Researcher: The target is a Fur family transcriptional regulator from Bacillota, a peroxide stress response regulator, and the binder is a nanobody.

Target sequence: MSKQKDILCQLIQDHDGHPSAEELFLICKEKNIKISIATIYRNLNILVQEGKIAKISFSSEPDRYDSRTDSHVHAICDRCHEIEDLNIAGMDEYLKENTHLTIHSYELMIHHTCAKCRKKEALHIQTRL

Starting nanobody: QVQLVESGGGLVQAGGSLRLSCAASGSISSIDLIGWYRQAPGKQRELVATIFTTGNTFYADSVKGRFTISRDNAKNTVYLQMNSLKPEDTAVYYCRHLQLFRGLFFDYWGQGTQVTVSS

Co-folded model of the target and the binder:
């Protein structure tokens, strides 16, 4: 694995927000790491193909990347667009038992309003009374 | 806080040209990236071109050689020159301004401008 691929994997592992390629580029600039944005796109694609990271895709959002390749359950806040990993105990067994399929993989995106955003909405309701 | 205003969209014949503008107002960080994205109905929003503070650029393969992104720092404005337009370029085009300041990301999007390329 090249030095540049190692750096990107480490930045993704260290980043708590599931970064986009553009966010990784700005992190590199902040840390004085000299990697072009074109190299970041190319290496991210290679890392996804190699199964070392996972890509999270959306209809109206840039792709984001996850160092956890075994996780297919994410929750996105519809207000602030922050993504959380969810660990749902028994999901694999539930899917096998209820579909009767030989499942190779699955992806699940849960849409919600996070606690921070719910608190902001509750304050607005109080101020409108 | 940054506000983005796109302009320059419209209807054009295939092979024609358009120039999009994105004017930014408000406080701008020294570590930023401005880009153009597009979204056609029923499709995912996709990157078209980006430009960094120092003028470095990136283009999606589908637009290389036809589109040029540029930045006027005095006016806080980013341009997308679109030449040799194809019907496949039809989409809503969005300006995005991504900043990193003190470990936090500030991600701003414009409202979008329609580009329609007729055959």
């Amino acid at each position: 694995m090249s030095k540049q691929k190692d750096i990107l994997c480490q930045l993704i592992q260290d980043h708590d927000g599931h970064p986009s390629a553009e966010e990784l580029f700005l992190i590199c600039k902040e840390k004085n790491i000299k990697i072009s944005i074109a190299t970041i796109y190319r290496n991210l694609n290679i890392l996804v193909q190699e199964g070392k990271i996972a890509k999270i895709s959306f209809s109206s959002e840039p792709d984001r990347y996850d160092s956890r390749t075994d996780s297919h359950v994410h929750a996105i806040c519809d207000r602030c667009h922050e993504i959380e990993d969810l660990n749902i105990a028994g999901m694999d067994e539930y899917l096998k038992e209820n579909t009767h399929l030989t499942i190779h993989s699955y992806e699940l995106m849960i849409h919600h309003t996070c606690a921070k955003c719910r608190k902001k909405e509750a304050l607005h309701i109080q101020t409108r009374l | 806080q940054v506000q983005l205003v796109e302009s320059g969209g419209g209807l054009v014949q295939a092979g024609g040209s358009l120039r999009l503008s994105c004017a930014a107002s408000g406080s701008i960080s020294s570590i930023d990236l401005i880009g153009w994205y597009r979204q056609a109905p029923g499709k995912q929003r996709e990157l078209v071109a980006t430009i960094f503070t120092t003028g470095n650029t990136f283009y999606a393969d589908s637009v290389k050689g036809r589109f040029t992104i540029s930045r006027d720092n005095a006016k806080n404005t980013v341009y997308l020159q679109m030449n040799s337009l194809k019907p496949e370029d039809t989409a809503v085009y969005y300006c995005r301004h991504l900043q990193l300041f003190r470990g936090l990301f500030f991600d701003y999007w414009g409202q979008g401008t329609q580009v329609t390329v007729s055959s």

Where is the site?

Modeller: It covers a helical face from target E22 to E30, a second patch at I37, A38 and Y41, and the loop from S57 to D63. Numbering is sequential along each chain and follows no antibody scheme. All structures and outcomes here are model predictions, untested by experiment.

Researcher: The starting nanobody is the current lead, and every mutation is in the binder. What does L98Y do in CDR3?

Modeller: It is predicted to be severely damaging. L98 nestles against target E22, E23 and L26, whereas the tyrosine variant has no reliable pose. The larger ring probably cannot fit so close to the helix.

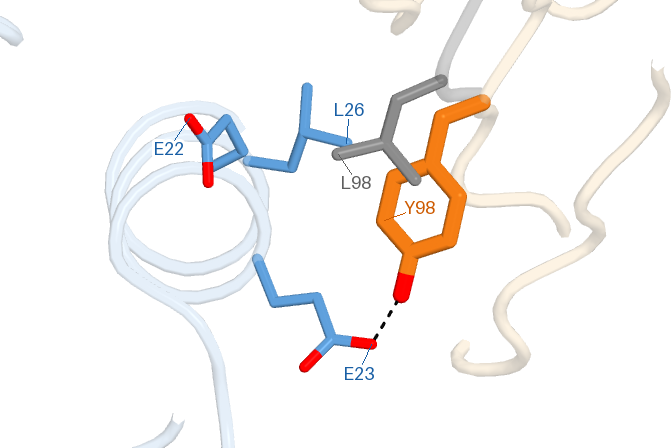
L98Y beside target E22, E23 and L26, with the old side chain gray, the new one orange and target residues blue. The close-ups each come from a single predicted structure, whose polar contacts are dashed; the discussion ignores those that don't recur across predictions.

Researcher: And G103K, in the same loop?

Modeller: It scores below the current lead. G103 only grazes target E30. Lysine could in principle pair with that acid, but no dependable binding mode emerges. The loop may need glycine's flexibility or small size.

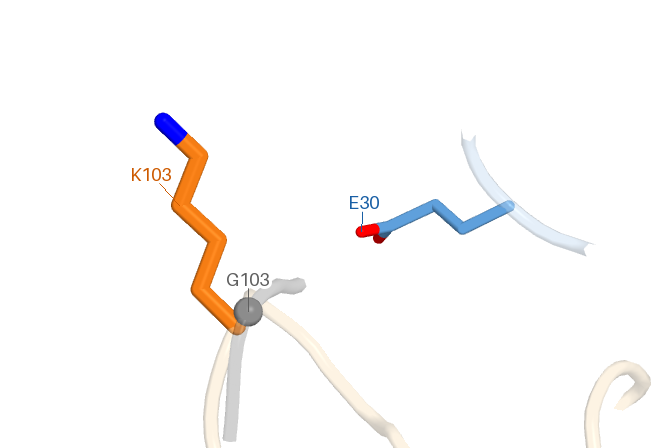
G103K near target E30.

Researcher: What about I31R/D32G in CDR1, together with F58G in CDR2?

Modeller: I31R/D32G/F58G gives a poorer predicted binder. Binder I31 rests on target L26 and E30, D32 brushes L26, and F58 covers I37, A38 and Y41. The variant cannot be placed with confidence. Losing two hydrophobic side chains is a plausible cause, though their effects are inseparable here.

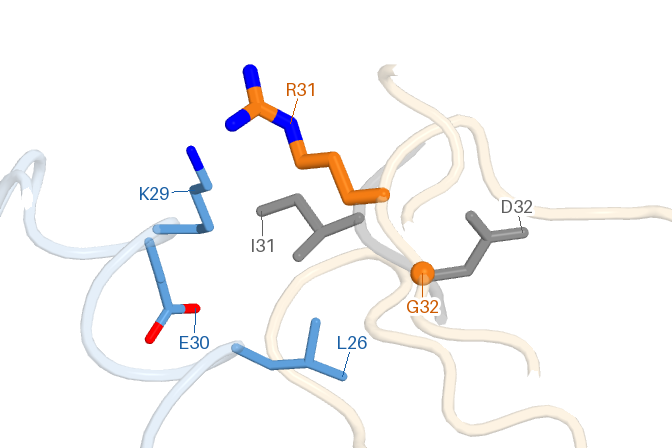
I31R/D32G laid onto the earlier pose, with target L26, K29 and E30.

Researcher: How does F52M/F58L/L100E fare?

Modeller: It scores far below the current lead, without a convincing pose. In CDR2, F52 lies against target F25, L26 and K29, and both it and F58 give up their rings. In CDR3, L100 touches L26, I27 and E30, so glutamate would bring a charge beside nonpolar residues and another acid. Any of these could contribute.

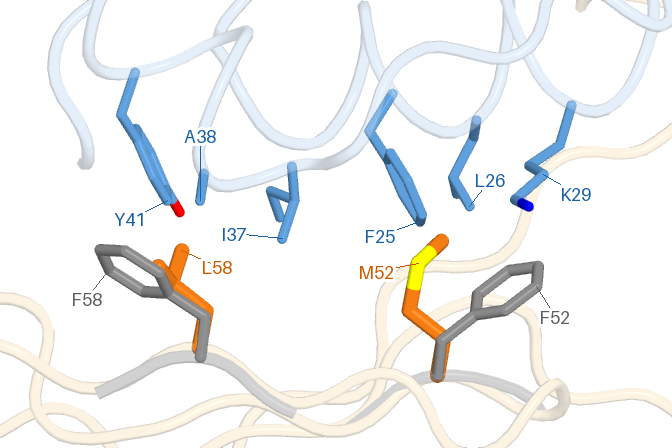
F52M/F58L laid onto the earlier pose, with target F25, L26, K29, I37, A38 and Y41.

Researcher: The next step is N56D in CDR2.

Modeller: That is predicted to be advantageous, and it becomes the current lead. N56 has no lasting contact, but D56 forms a salt bridge with target K29. The side chains are nearly the same size, so the added charge is the likely benefit.

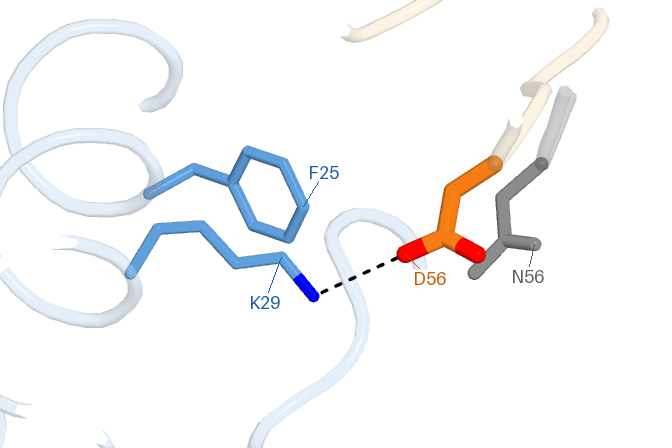
N56D with target F25 and K29.

Researcher: What happens with T54D nearby?

Modeller: The result is a poorer predicted binder. T54 has no steady partner. D54 finds a salt bridge, but with target K119, outside the site, and the nanobody adopts a different pose. A new ion pair need not improve the whole interface.

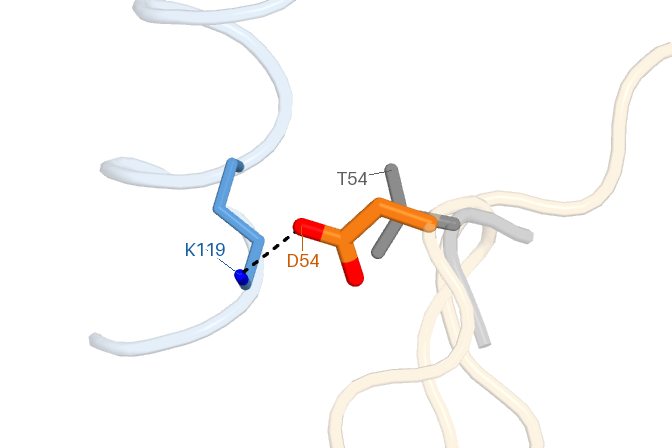
T54D with target K119, the old binder laid onto the new pose.

Researcher: And F52Y/R96A/F105Q, spanning CDR2 and CDR3?

Modeller: The combination is predicted to be highly damaging. In the current lead, F52 contacts target F25, L26 and I37, R96 forms a salt bridge with E22, and F105 spreads over H15, E23, L26 and I27. No credible pose survives. Removing a charge pair while making two nonpolar contacts more polar could explain that, without singling out one mutation.

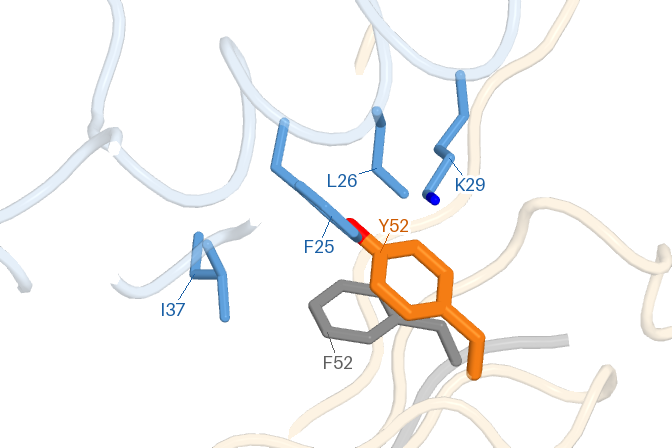
F52Y laid onto the earlier pose, with target F25, L26, K29 and I37.

Researcher: What does D56N/F58Y/F101V do?

Modeller: It scores about level with the current lead, which stays. Returning to N56 removes the bridge to target K29, while Y58 keeps phenylalanine's contacts with I37, A38 and Y41. Position 101 in CDR3 has no steady contact either way. Another mutation may offset the lost bridge, but the contacts do not show how.

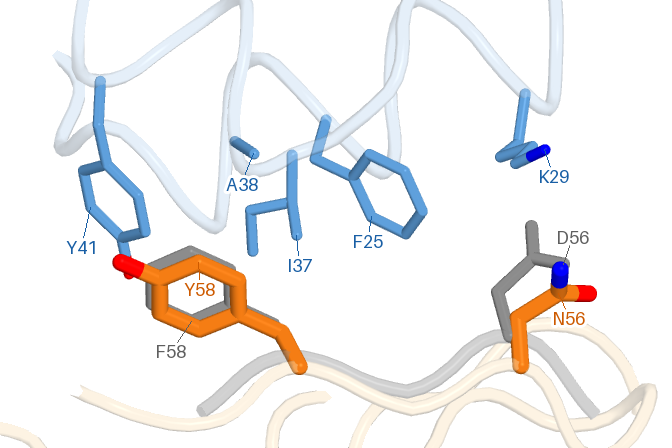
F58Y/D56N with target F25, K29, I37, A38 and Y41.

Researcher: Now I34M in CDR1, paired with F101V.

Modeller: I34M/F101V is a better predicted binder and becomes the current lead. Neither position holds a contact with the target before or after, so contacts cannot explain the gain. An effect on loop shape is possible, and neither mutation can take the credit alone.

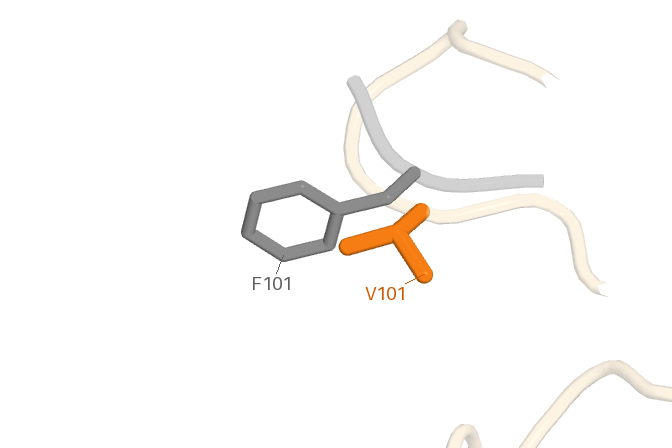
F101V, with no target residue close enough to be drawn.

Researcher: What about F58Y by itself?

Modeller: It is predicted to be tolerated, with no clear gain, so F58 stays. Both rings sit against target I37, A38 and Y41. The hydroxyl apparently finds room without adding anything useful.

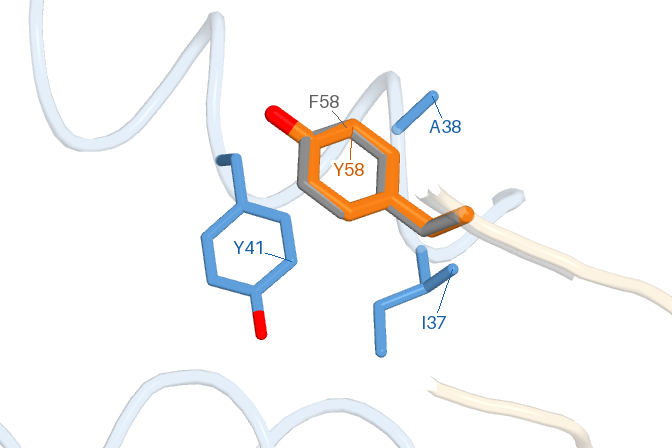
F58Y against target I37, A38 and Y41.

Researcher: How does D32S/T54D/D107K, one mutation in each CDR, compare?

Modeller: It scores above the current lead and replaces it. Binder D107 has no steady contact, but K107 lies along target E23 and forms a salt bridge with it. D54 now pairs with K29, while S32 skims L26 as aspartate did. Elsewhere, binder D56 gains contact with S36, T50 with I37 and Y37 with E22, while L33 loses I37.

Complementary charges at both ends of the helical face probably help. Since T54D alone scores below an earlier lead, its effect seems to depend on the surrounding sequence.

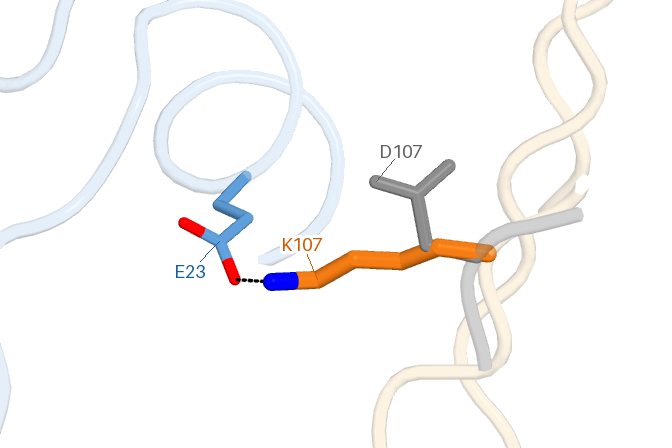
D107K beside target E23.

Researcher: From there, what does S32V/F52R do?

Modeller: It yields a much poorer predicted binder, with no trustworthy pose. S32 hardly meets target L26, but F52 is seated on F25, L26 and K29. Arginine would put a positive charge on that largely nonpolar surface, beside a lysine. That is my main suspect, although valine may contribute.

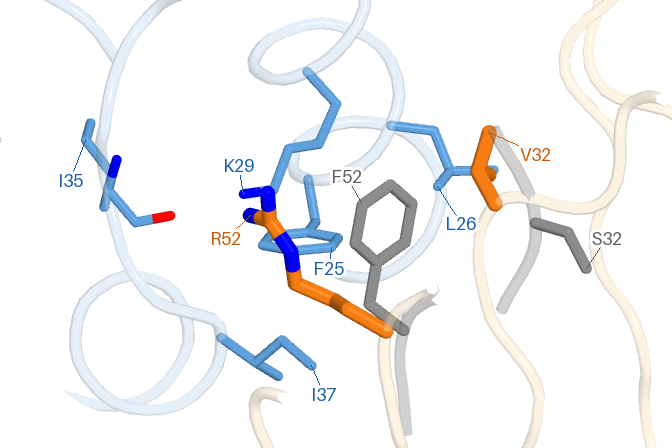
F52R/S32V laid onto the earlier pose, with target F25, L26, K29, I35 and I37.

Researcher: And T57S/F58Y in CDR2?

Modeller: The pair is predicted to be tolerated, leaving the current lead in place. Threonine and serine both just reach target I37, and Y58 preserves the contacts with I37, A38 and Y41. Threonine's methyl group seems to matter little.

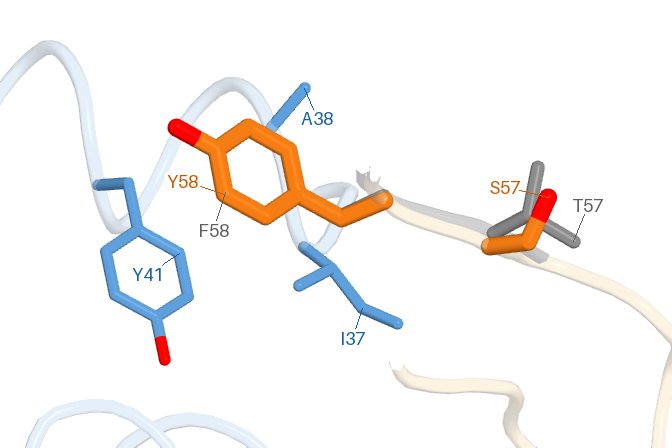
F58Y/T57S with target I37, A38 and Y41.

Researcher: What is the effect of F105E in CDR3?

Modeller: It is predicted to be damaging. F105 covers target E23, L26 and I27. Glutamate gains a hydrogen bond to H15, but leaves L26 and I27 and sits near the like charge of E23. Binder R96 also loses its bridge to E22. New contacts from binder T50 to E22 and L100 to I27 apparently cannot compensate.

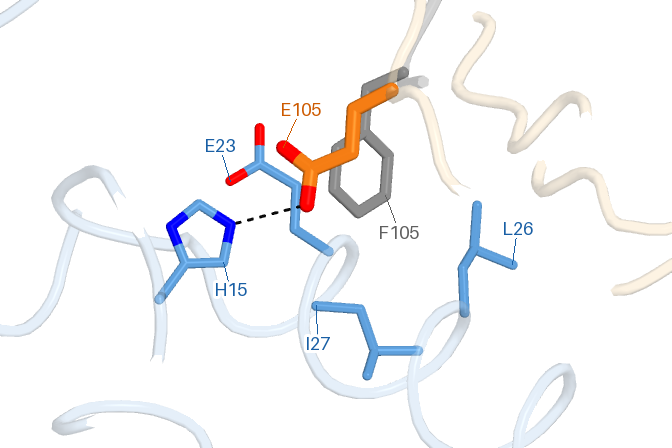
F105E with target H15, E23, L26 and I27.

Researcher: How about D56A/L98F/G103T?

Modeller: That scores far below the current lead. Alanine gives up D56's contacts with target S36 and I37, including a hydrogen bond to the I37 backbone. T103 loses the backbone hydrogen bond that G103 makes to E30. F98 keeps leucine's partners, E22, E23 and L26, yet binder L33 loses L26, Y37 stops nestling against E22, and T50 loses I37. Crowding at 98 would fit the L98Y result, but this step does not isolate it.

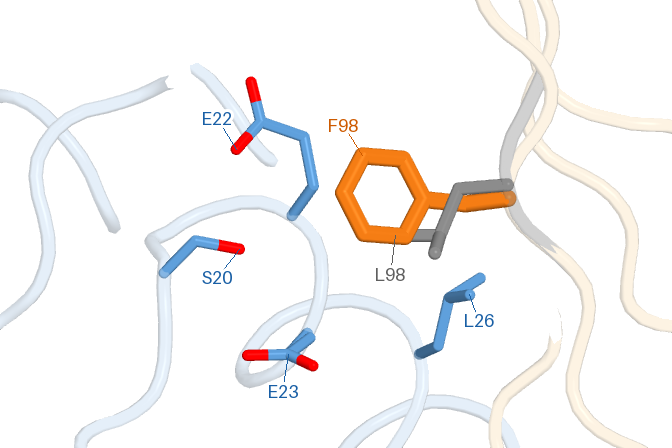
L98F with target S20, E22, E23 and L26.

Researcher: And F58Y alone, on this current lead?

Modeller: It scores about the same and is not carried forward. Tyrosine again matches phenylalanine against target I37, A38 and Y41, suggesting that the shared ring does the work.

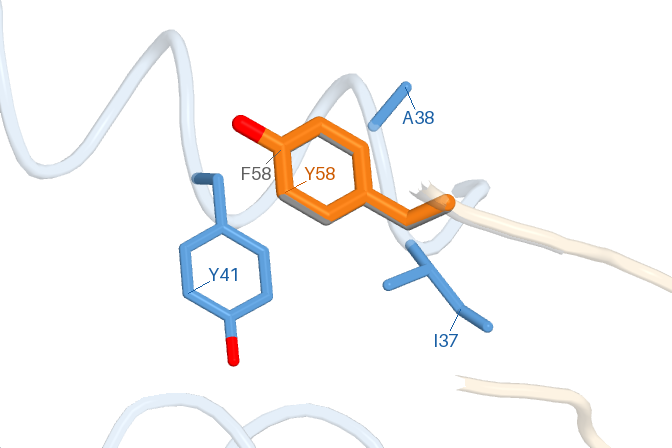
F58Y beside target I37, A38 and Y41.

Researcher: What does D56Y/F58V do?

Modeller: It makes a poorer predicted binder. V58 keeps only a faint touch on target Y41, while Y56 takes over I37, A38 and Y41 without aspartate's hydrogen bond to the backbone. The pose shifts: binder L33 loses F25 and Y37 loses E22, although I31, Q44 and T50 gain contacts. A ring supplied from position 56 seems to cover the patch at a cost elsewhere.

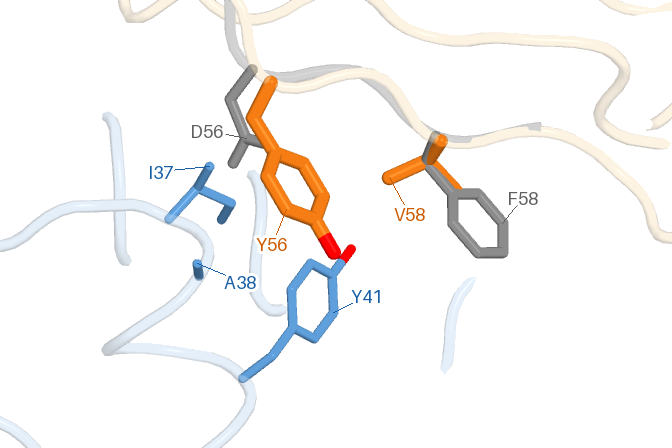
D56Y/F58V with target I37, A38 and Y41, the old binder laid onto the new pose.

Researcher: And L33S/F52N/G103Q?

Modeller: Together they are predicted to be damaging. L33, in CDR1, contacts target E22, F25 and L26, whereas serine only brushes L26. N52 retains F25 but loses L26 and K29, and Q103 lacks the backbone hydrogen bond to E30. Binder Y37, T50 and D56 also lose contacts, while R96 gains P62. Smaller polar residues at 33 and 52 probably leave the hydrophobic face poorly covered.

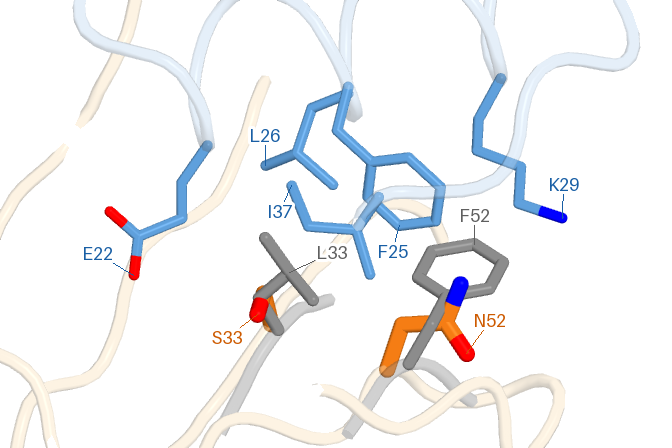
F52N/L33S with target E22, F25, L26, K29 and I37.

Researcher: Which design is best overall?

Modeller: The one carrying D32S/I34M/T54D/N56D/F101V/D107K. It is a far better predicted binder than the start, with moderate confidence in its interface.

Final nanobody: QVQLVESGGGLVQAGGSLRLSCAASGSISSISLMGWYRQAPGKQRELVATIFTDGDTFYADSVKGRFTISRDNAKNTVYLQMNSLKPEDTAVYYCRHLQLVRGLFFKYWGQGTQVTVSS

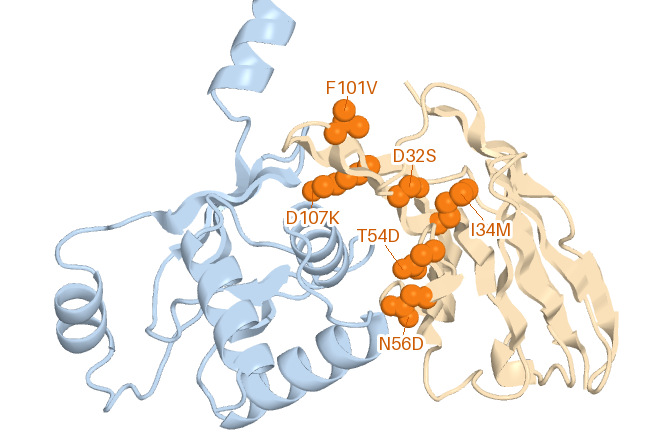
The final complex, with the target pale blue, the binder pale orange and side chains that differ from the start as orange spheres.

Researcher: So what does this target want from a binder?

Modeller: The predictions favor hydrophobic cover around target F25, L26 and I27, supplied by binder I31, L33, F52, L98, L100 and F105. Leucine suits 98, and either phenylalanine or tyrosine suits 58, over target I37, A38 and Y41.

Around that core they favor matching charges: binder R96 with target E22, K107 with E23 and D54 with K29. Binder D56 and G103 add hydrogen bonds to I37 and E30. In the framework, Y37 meets target E22, while Q39, Q44, R45 and W109 hold the loop from F58 to D63, though no step tests them.

The clearest things to avoid are tyrosine at 98, lysine at 103 and glutamate at 105. Combined mutations also argue, less directly, against shrinking the ring at 58 or making the hydrophobic core polar.